Target, an HxlR-family DNA-binding transcriptional regulator from Pseudomonadota: MQGPDGTHCPQCGQINEVLSRVGDRWSVLIVFSLLSGKMRFNELKRQLGISQRMLSLSLRHMERDGLVSRTQYPTIPPKVEYALTDLGLSFAGPVKGMAQWALDNLTTIDSARTAFDAEQGEEA

Starting nanobody (VHH): QLQLVESGGGLVQAGGSMRLSCAASRNIDFFLMGWHRQAPGKQRELVAKILFDLTYYADSVKGRFTISRDNTKNTVYLQMNSLKVEDTAVYYCAAISLVSGESYWGQGTQVTVSS

This is the structural model for those sequences.
Amino acid sequence: MQGPDGTHCPQCGQINEVLSRVGDRWSVLIVFSLLSGKMRFNELKRQLGISQRMLSLSLRHMERDGLVSRTQYPTIPPKVEYALTDLGLSFAGPVKGMAQWALDNLTTIDSARTAFDAEQGEEA
Amino acid sequence: QLQLVESGGGLVQAGGSMRLSCAASRNIDFFLMGWHRQAPGKQRELVAKILFDLTYYADSVKGRFTISRDNTKNTVYLQMNSLKVEDTAVYYCAAISLVSGESYWGQGTQVTVSS
């Protein structure tokens, strides 16, 4: 990772990884799912309509980043639950802000897309 | 596949209130849900949208209309207060899947506001 002046910057790499998380659709949707409380893997998979591989990868990334906690209970059968950490809850604020911006501007974005597509001669 | 059925429309006097309902055939947790309306001779226009607990309203209805959802009933509501004659339209429920991007529309319900 390169710093603002083109030199190596470990903090820049860490910031870029966080920014990538904000841009990751599945991370955003998982945050929204877990705002209502802890959930099991198959509950998340069902609600999101996501492949097992993609959900597993996304949860692993979020756990590594400290946004999600994974708790395994010694029940029969074993129960695994996912929840937002305190850091994950604090991350939800910026995520909601971006979602609200999108909601507020969808009409403007759609108009811009239509104008662009008409100018480029793209098919309907 | 998602089917949307609107209900609650009808005749109401100006200044009155009415609540529309949109029943979905399956879970709507991860859908951008919304209400649109089409008045006679006009193009369909956005009224309100809801995504999780986040809402958006067209300027013409802000402060008078409230969109809400009950995910346990797979239902979206539009509470319409202080109704005006210009609110007369067919109201459509719409849904966009956050997962697939697919769009779905209901058949519409007529709202008529009389002076």

The site lay on the target's helices. The binder's CDR1 and CDR3 met a patch around target R25, L29, S33, Q47 and L48, while CDR2 reached target F32 and the stretch from K96 to L106. Residues are numbered sequentially along each chain, not by an antibody scheme. All structures and outcomes here were computed rather than measured, and real binding may differ.

## Variant 1: position 54

L54→T replaced a CDR2 leucine that rested against target A99, Q100 and L103. The predicted grip on the target loosened sharply, and the starting design remained the baseline, the best design so far. No reliable pose emerged, but threonine is shorter and more polar, and probably covered this helix face poorly.

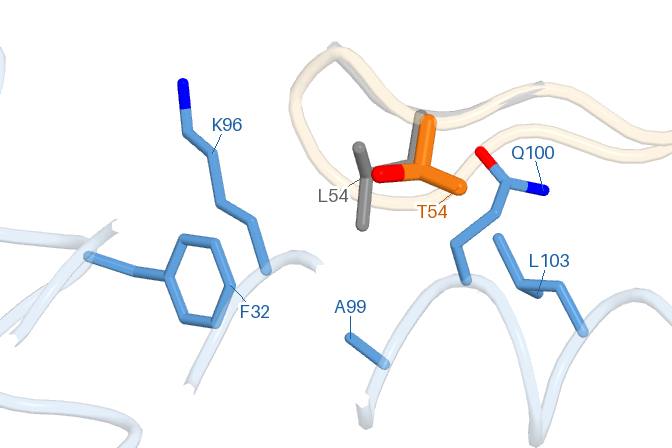
L54→T laid onto the baseline pose near target A99, Q100 and L103, with the old side chain gray, the new one orange and target residues blue. The close-ups each come from a single predicted structure, whose polar contacts are dashed; the text counts only contacts that most of the models share.

## Variant 2: positions 54 and 55

L54→E changed the same leucine, and T55→S changed a neighbour that had a backbone hydrogen bond with target Q100. Predicted affinity was badly compromised. The binder could not be placed with confidence. A charge beside target A99 and L103 seemed the likelier cause, since serine can keep a backbone bond, but the replacements were not separated.

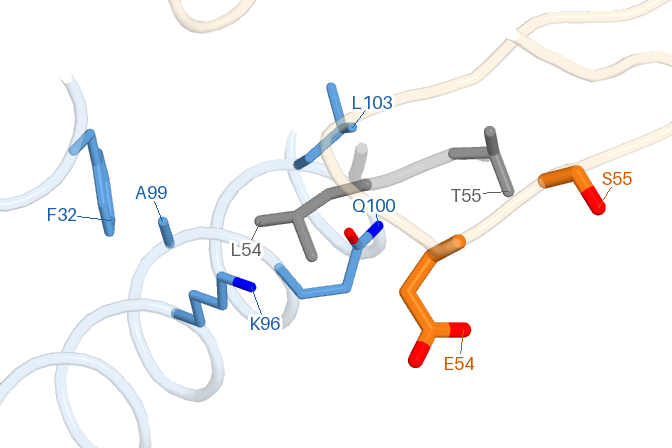
L54→E and T55→S beside target K96, A99, Q100 and L103.

## Variant 3: positions 51, 54 and 98

L51→R, L54→Q and L98→Y replaced leucines that touched, respectively, target L103, the surface around target A99, and target L29. The baseline was expected to be much the better binder. The new contacts were uncertain, but each replacement brought a polar group to a nonpolar contact, and any could have been costly.

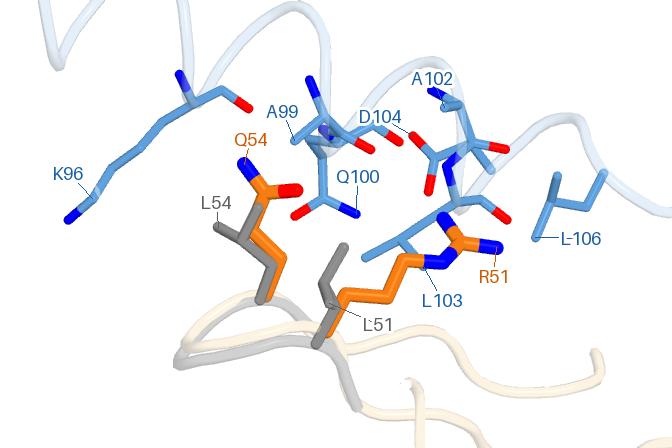
L54→Q and L51→R laid onto the baseline pose near target A99, Q100, L103 and L106.

## Variant 4: positions 52 and 53

F52→Y altered a ring lying against target F32, and D53→N altered the salt-bridge partner of target K96. In predicted binding, the pair underperformed the baseline. There was no dependable pose to inspect. Losing the negative charge or adding a hydroxyl near target F32 might have been responsible.

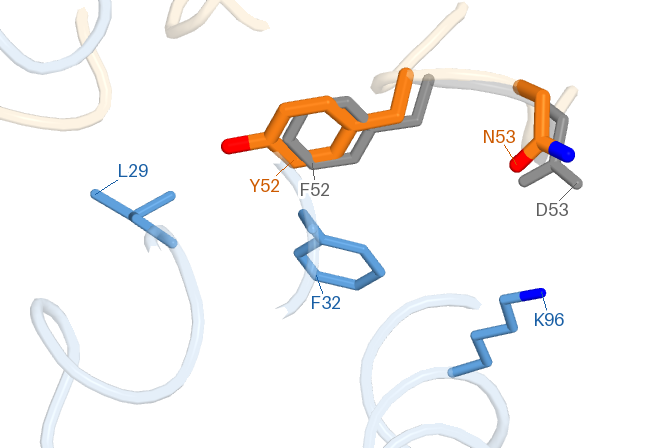
F52→Y and D53→N with target L29, F32 and K96.

## Variant 5: positions 54, 56 and 98

L54→Y and L98→Y replaced the leucines facing target A99 and L29, while Y56→F changed a ring on target L103 and D104. The modelled grip slackened greatly, and no clear pose formed. Tyrosine may have been too bulky at either leucine site, although no single cause was isolated.

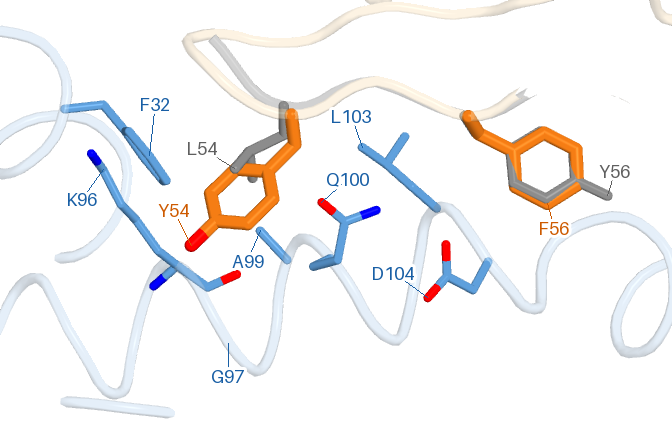
L54→Y and Y56→F laid onto the baseline pose near target A99, Q100, L103 and D104.

## Variant 6: position 30

F30→L replaced a CDR1 ring that sat among target L29, S33, Q47 and L48. Predicted affinity improved, and this variant became the baseline. Binder L30 touched target Q47, binder N27 gained a hydrogen bond to that same residue, and binder L32 reached target L103, although binder V99 left target W26. The smaller side chain may have let the loops settle more favourably.

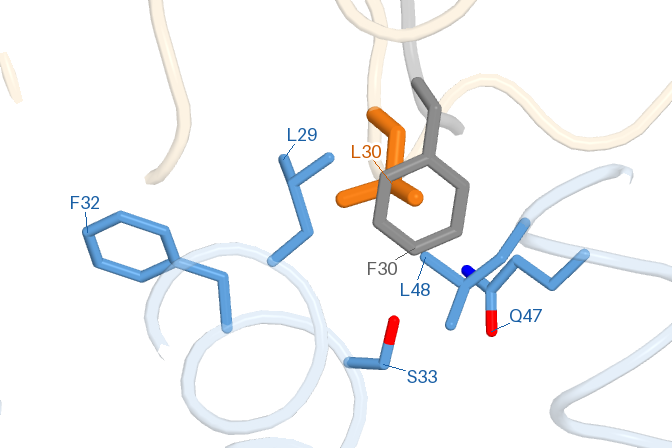
F30→L among target L29, F32, S33, Q47 and L48.

## Variant 7: positions 30 and 56

L30→H and Y56→F changed residues touching target Q47 and D104, respectively. The baseline was predicted to remain the better binder. H30 hydrogen-bonded to the backbone of target Q47 and touched target L48, and F56 stayed on target D104. However, the contacts just gained by binder N27 and L32 disappeared, suggesting that a ring at position 30 disturbed its neighbours.

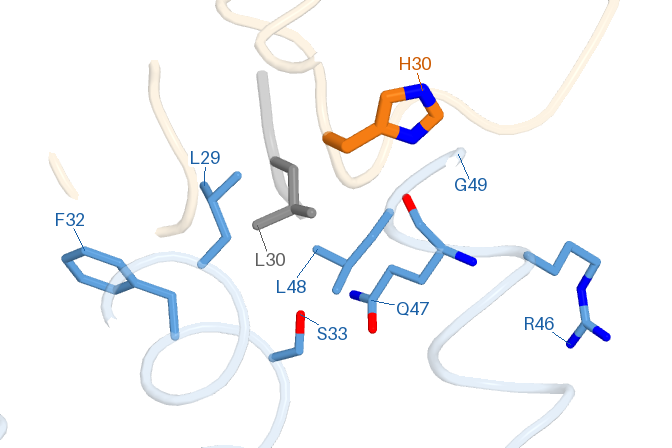
L30→H near target S33, Q47 and L48.

## Variant 8: positions 27 and 30

N27→P and L30→Y replaced residues that met target Q47, the first through a hydrogen bond. This set underperformed the baseline in computed binding. Y30 hydrogen-bonded to target S33 and Q47, but P27 made no lasting contact, binder L32 lost target L103, and binder L54 lost target K96. The new bonds apparently did not offset the larger ring, the rigid proline, or both.

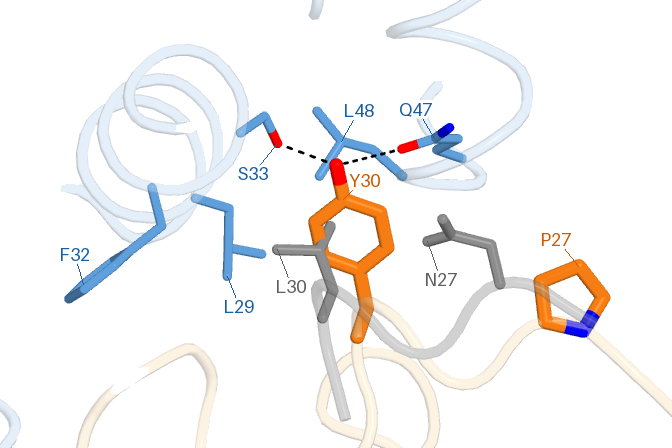
L30→Y and N27→P near target S33, Q47 and L48.

## Variant 9: positions 52 and 54

F52→L changed the ring on target F32, and L54→I changed the leucine on target K96, A99, Q100 and L103. The predicted grip tightened, and both replacements entered the baseline. L52 kept target F32 and added L35, whereas I54 lost target A99. Binder D29 gained a hydrogen bond to target S36, and binder L98 reached target F32. A better fit around that ring was plausible, though neither replacement could be credited alone.

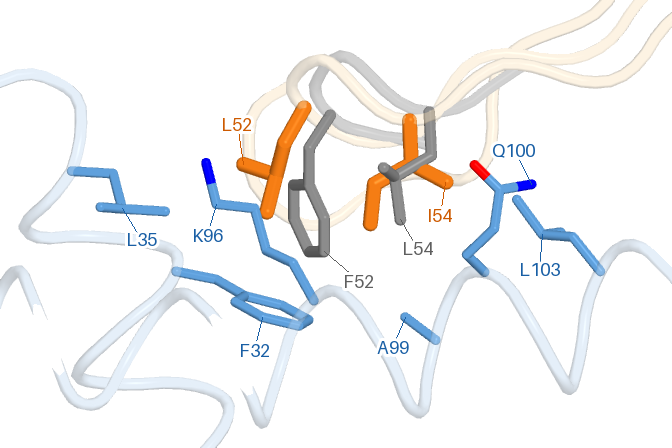
L54→I and F52→L with target F32, L35, K96, Q100 and L103.

## Variant 10: positions 29, 54 and 99

D29→L replaced the partner of target S36, and I54→L restored leucine beside target K96, Q100 and L103. V99→I enlarged a CDR3 residue that touched target L48 and had a backbone hydrogen bond with target R25. Expected affinity improved, and all three were carried forward.

Binder L29 lay against target S33, while L54 regained target A99 but left L103. I99 kept the valine's partners, and binder L30 lost a contact with target L48. Better nonpolar packing may have explained the gain, but its source was not isolated.

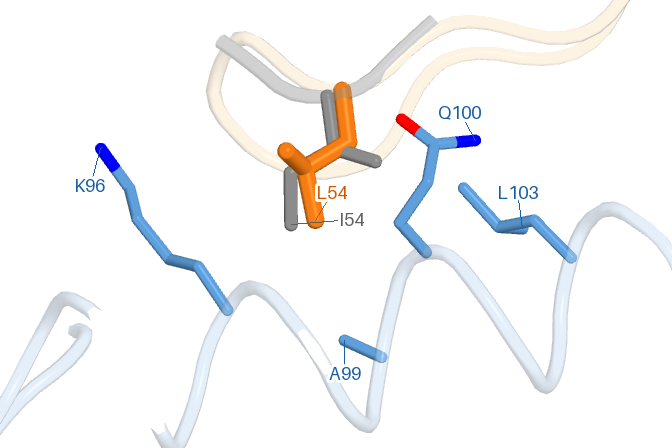
I54→L against target K96, A99, Q100 and L103.

## Variant 11: position 102

E102→P replaced a CDR3 residue with no persistent target contact. The variant was predicted to bind about as well as the baseline, which was kept. Proline also stayed clear of the target, so this position probably mattered little to the interface.

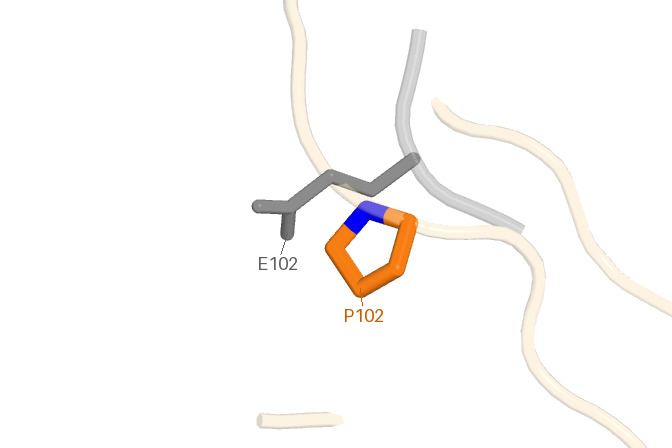
E102→P, with no target residue near enough to draw.

## Variant 12: positions 52 and 99

L52→F changed the leucine on target F32, and I99→A shortened the side chain on target L48. In predicted binding, the pair fell far below the baseline. Binder A99 kept the backbone bond with target R25 but no longer reached L48. F52 still met target F32, while binder L30 and L98 lost it. Despite some contacts gained elsewhere, a gap beside target L48 or crowding at target F32 could have explained the drop.

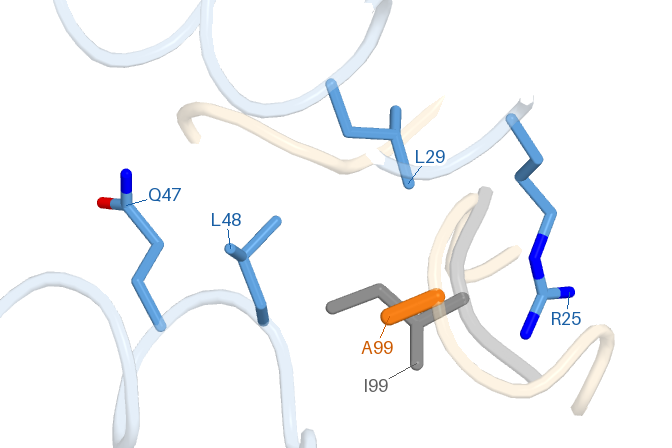
I99→A near target R25, L29, Q47 and L48.

## Variant 13: position 98

L98→H replaced a CDR3 leucine resting on target L29 and F32. The computed grip loosened markedly. H98 kept only target L29, and binder L30 also lost target F32. This lone replacement suggested that a polar ring suited the hydrophobic patch poorly.

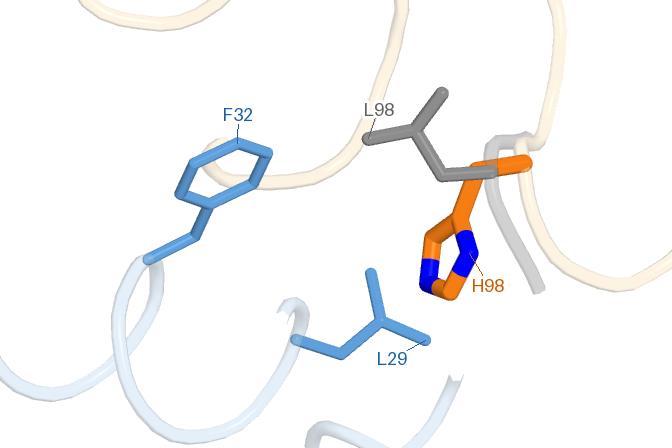
L98→H beside target L29 and F32.

## Variant 14: positions 32, 56 and 99

L32→Y and Y56→L changed residues on target L103, the latter also touching D104, and I99→N changed the one on target L48. Predicted affinity was severely compromised. Y32 and L56 both held target L103, but L56 lost D104. N99 traded packing on target L48 for a hydrogen bond to its backbone. As with alanine at position 99, lost nonpolar contact was a possible cause, though neither replacement was tested alone.

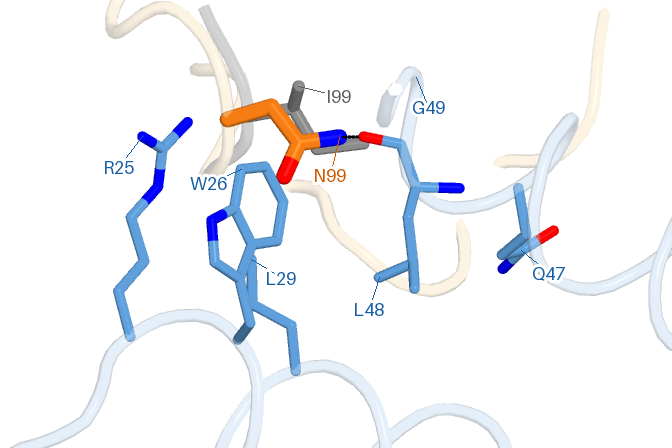
I99→N near target R25, W26, L29 and L48.

## Variant 15: position 30

L30→F put phenylalanine back where leucine now touched target F32 and Q47. The baseline was expected to bind far better. The ring spread across target L29, F32, S33, Q47 and L48, but binder L98 lost target L29 and F32, and binder L29 shifted from target S33 to Q47. The ring probably made its contacts at the expense of CDR3.

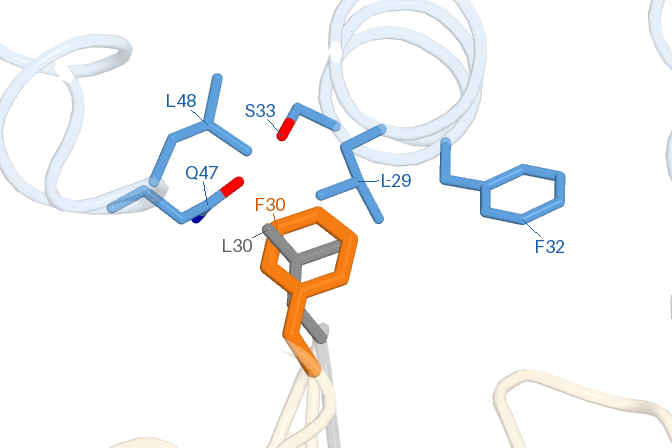
L30→F among target L29, F32, S33, Q47 and L48.

## Variant 16: position 29

L29→W enlarged the CDR1 residue lying on target S33. In predicted binding it roughly matched the baseline, and it was not adopted. W29 touched target L35 and S36 and hydrogen-bonded to the backbone of target F32, while binder I99 reached target L29. The position seemed to have room for bulk without profiting from it.

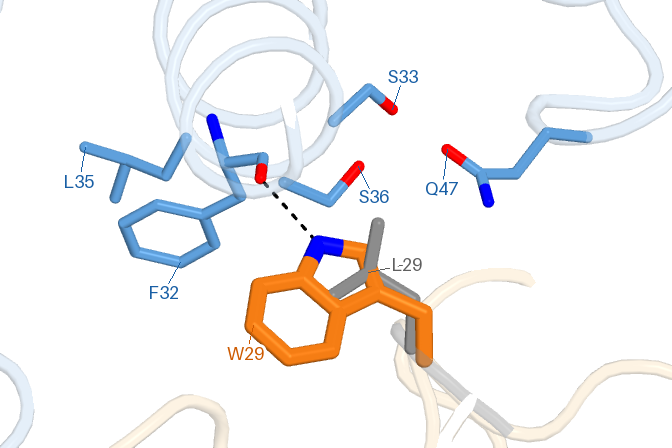
L29→W near target F32, S33, L35 and S36.

## Variant 17: positions 30, 53 and 98

L30→V shortened the leucine on target F32 and Q47, D53→H replaced the salt-bridge partner of target K96, and L98→V shortened the leucine on target L29 and F32. The predicted grip weakened greatly, leaving no trustworthy pose. The valines may have lacked reach, and histidine could not supply a negative charge.

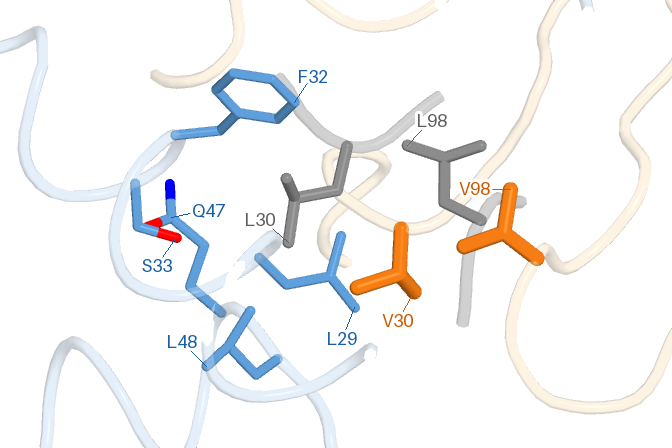
L30→V and L98→V near target L29, F32, Q47 and L48.

## The resulting design

Variant 10 was the best overall: QLQLVESGGGLVQAGGSMRLSCAASRNILLFLMGWHRQAPGKQRELVAKILLDLTYYADSVKGRFTISRDNTKNTVYLQMNSLKVEDTAVYYCAAISLISGESYWGQGTQVTVSS

It differed from the start by D29→L, F30→L, F52→L and V99→I. It was predicted to bind far better, with moderate confidence in the modelled interface.

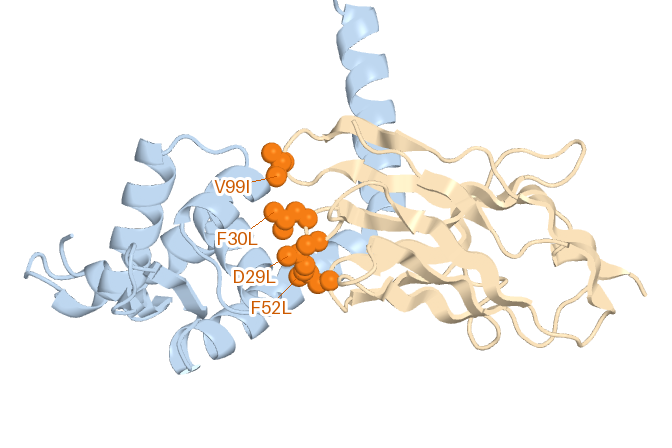
The final complex, with the target pale blue, the binder pale orange and side chains that differ from the start as orange spheres.

## What the target wanted

The predictions favoured medium-sized aliphatic side chains: binder L30, L52 and L98 around target F32, L54 against target A99 and Q100, and I99 on target L48. Single replacements supported leucine most directly at positions 30, 54 and 98. The best design also kept binder D53 paired with target K96, binder L32 and Y56 on target L103, and backbone hydrogen bonds from binder T55 and I99 to target Q100 and R25. Binder positions 29 and 102 tolerated tryptophan and proline, respectively.

The predictions disfavoured rings at binder position 30, even when they added contacts, and polar side chains at 54 and 98. Combined replacements argued more tentatively against a small or polar residue at 99 and against removing the charge at 53.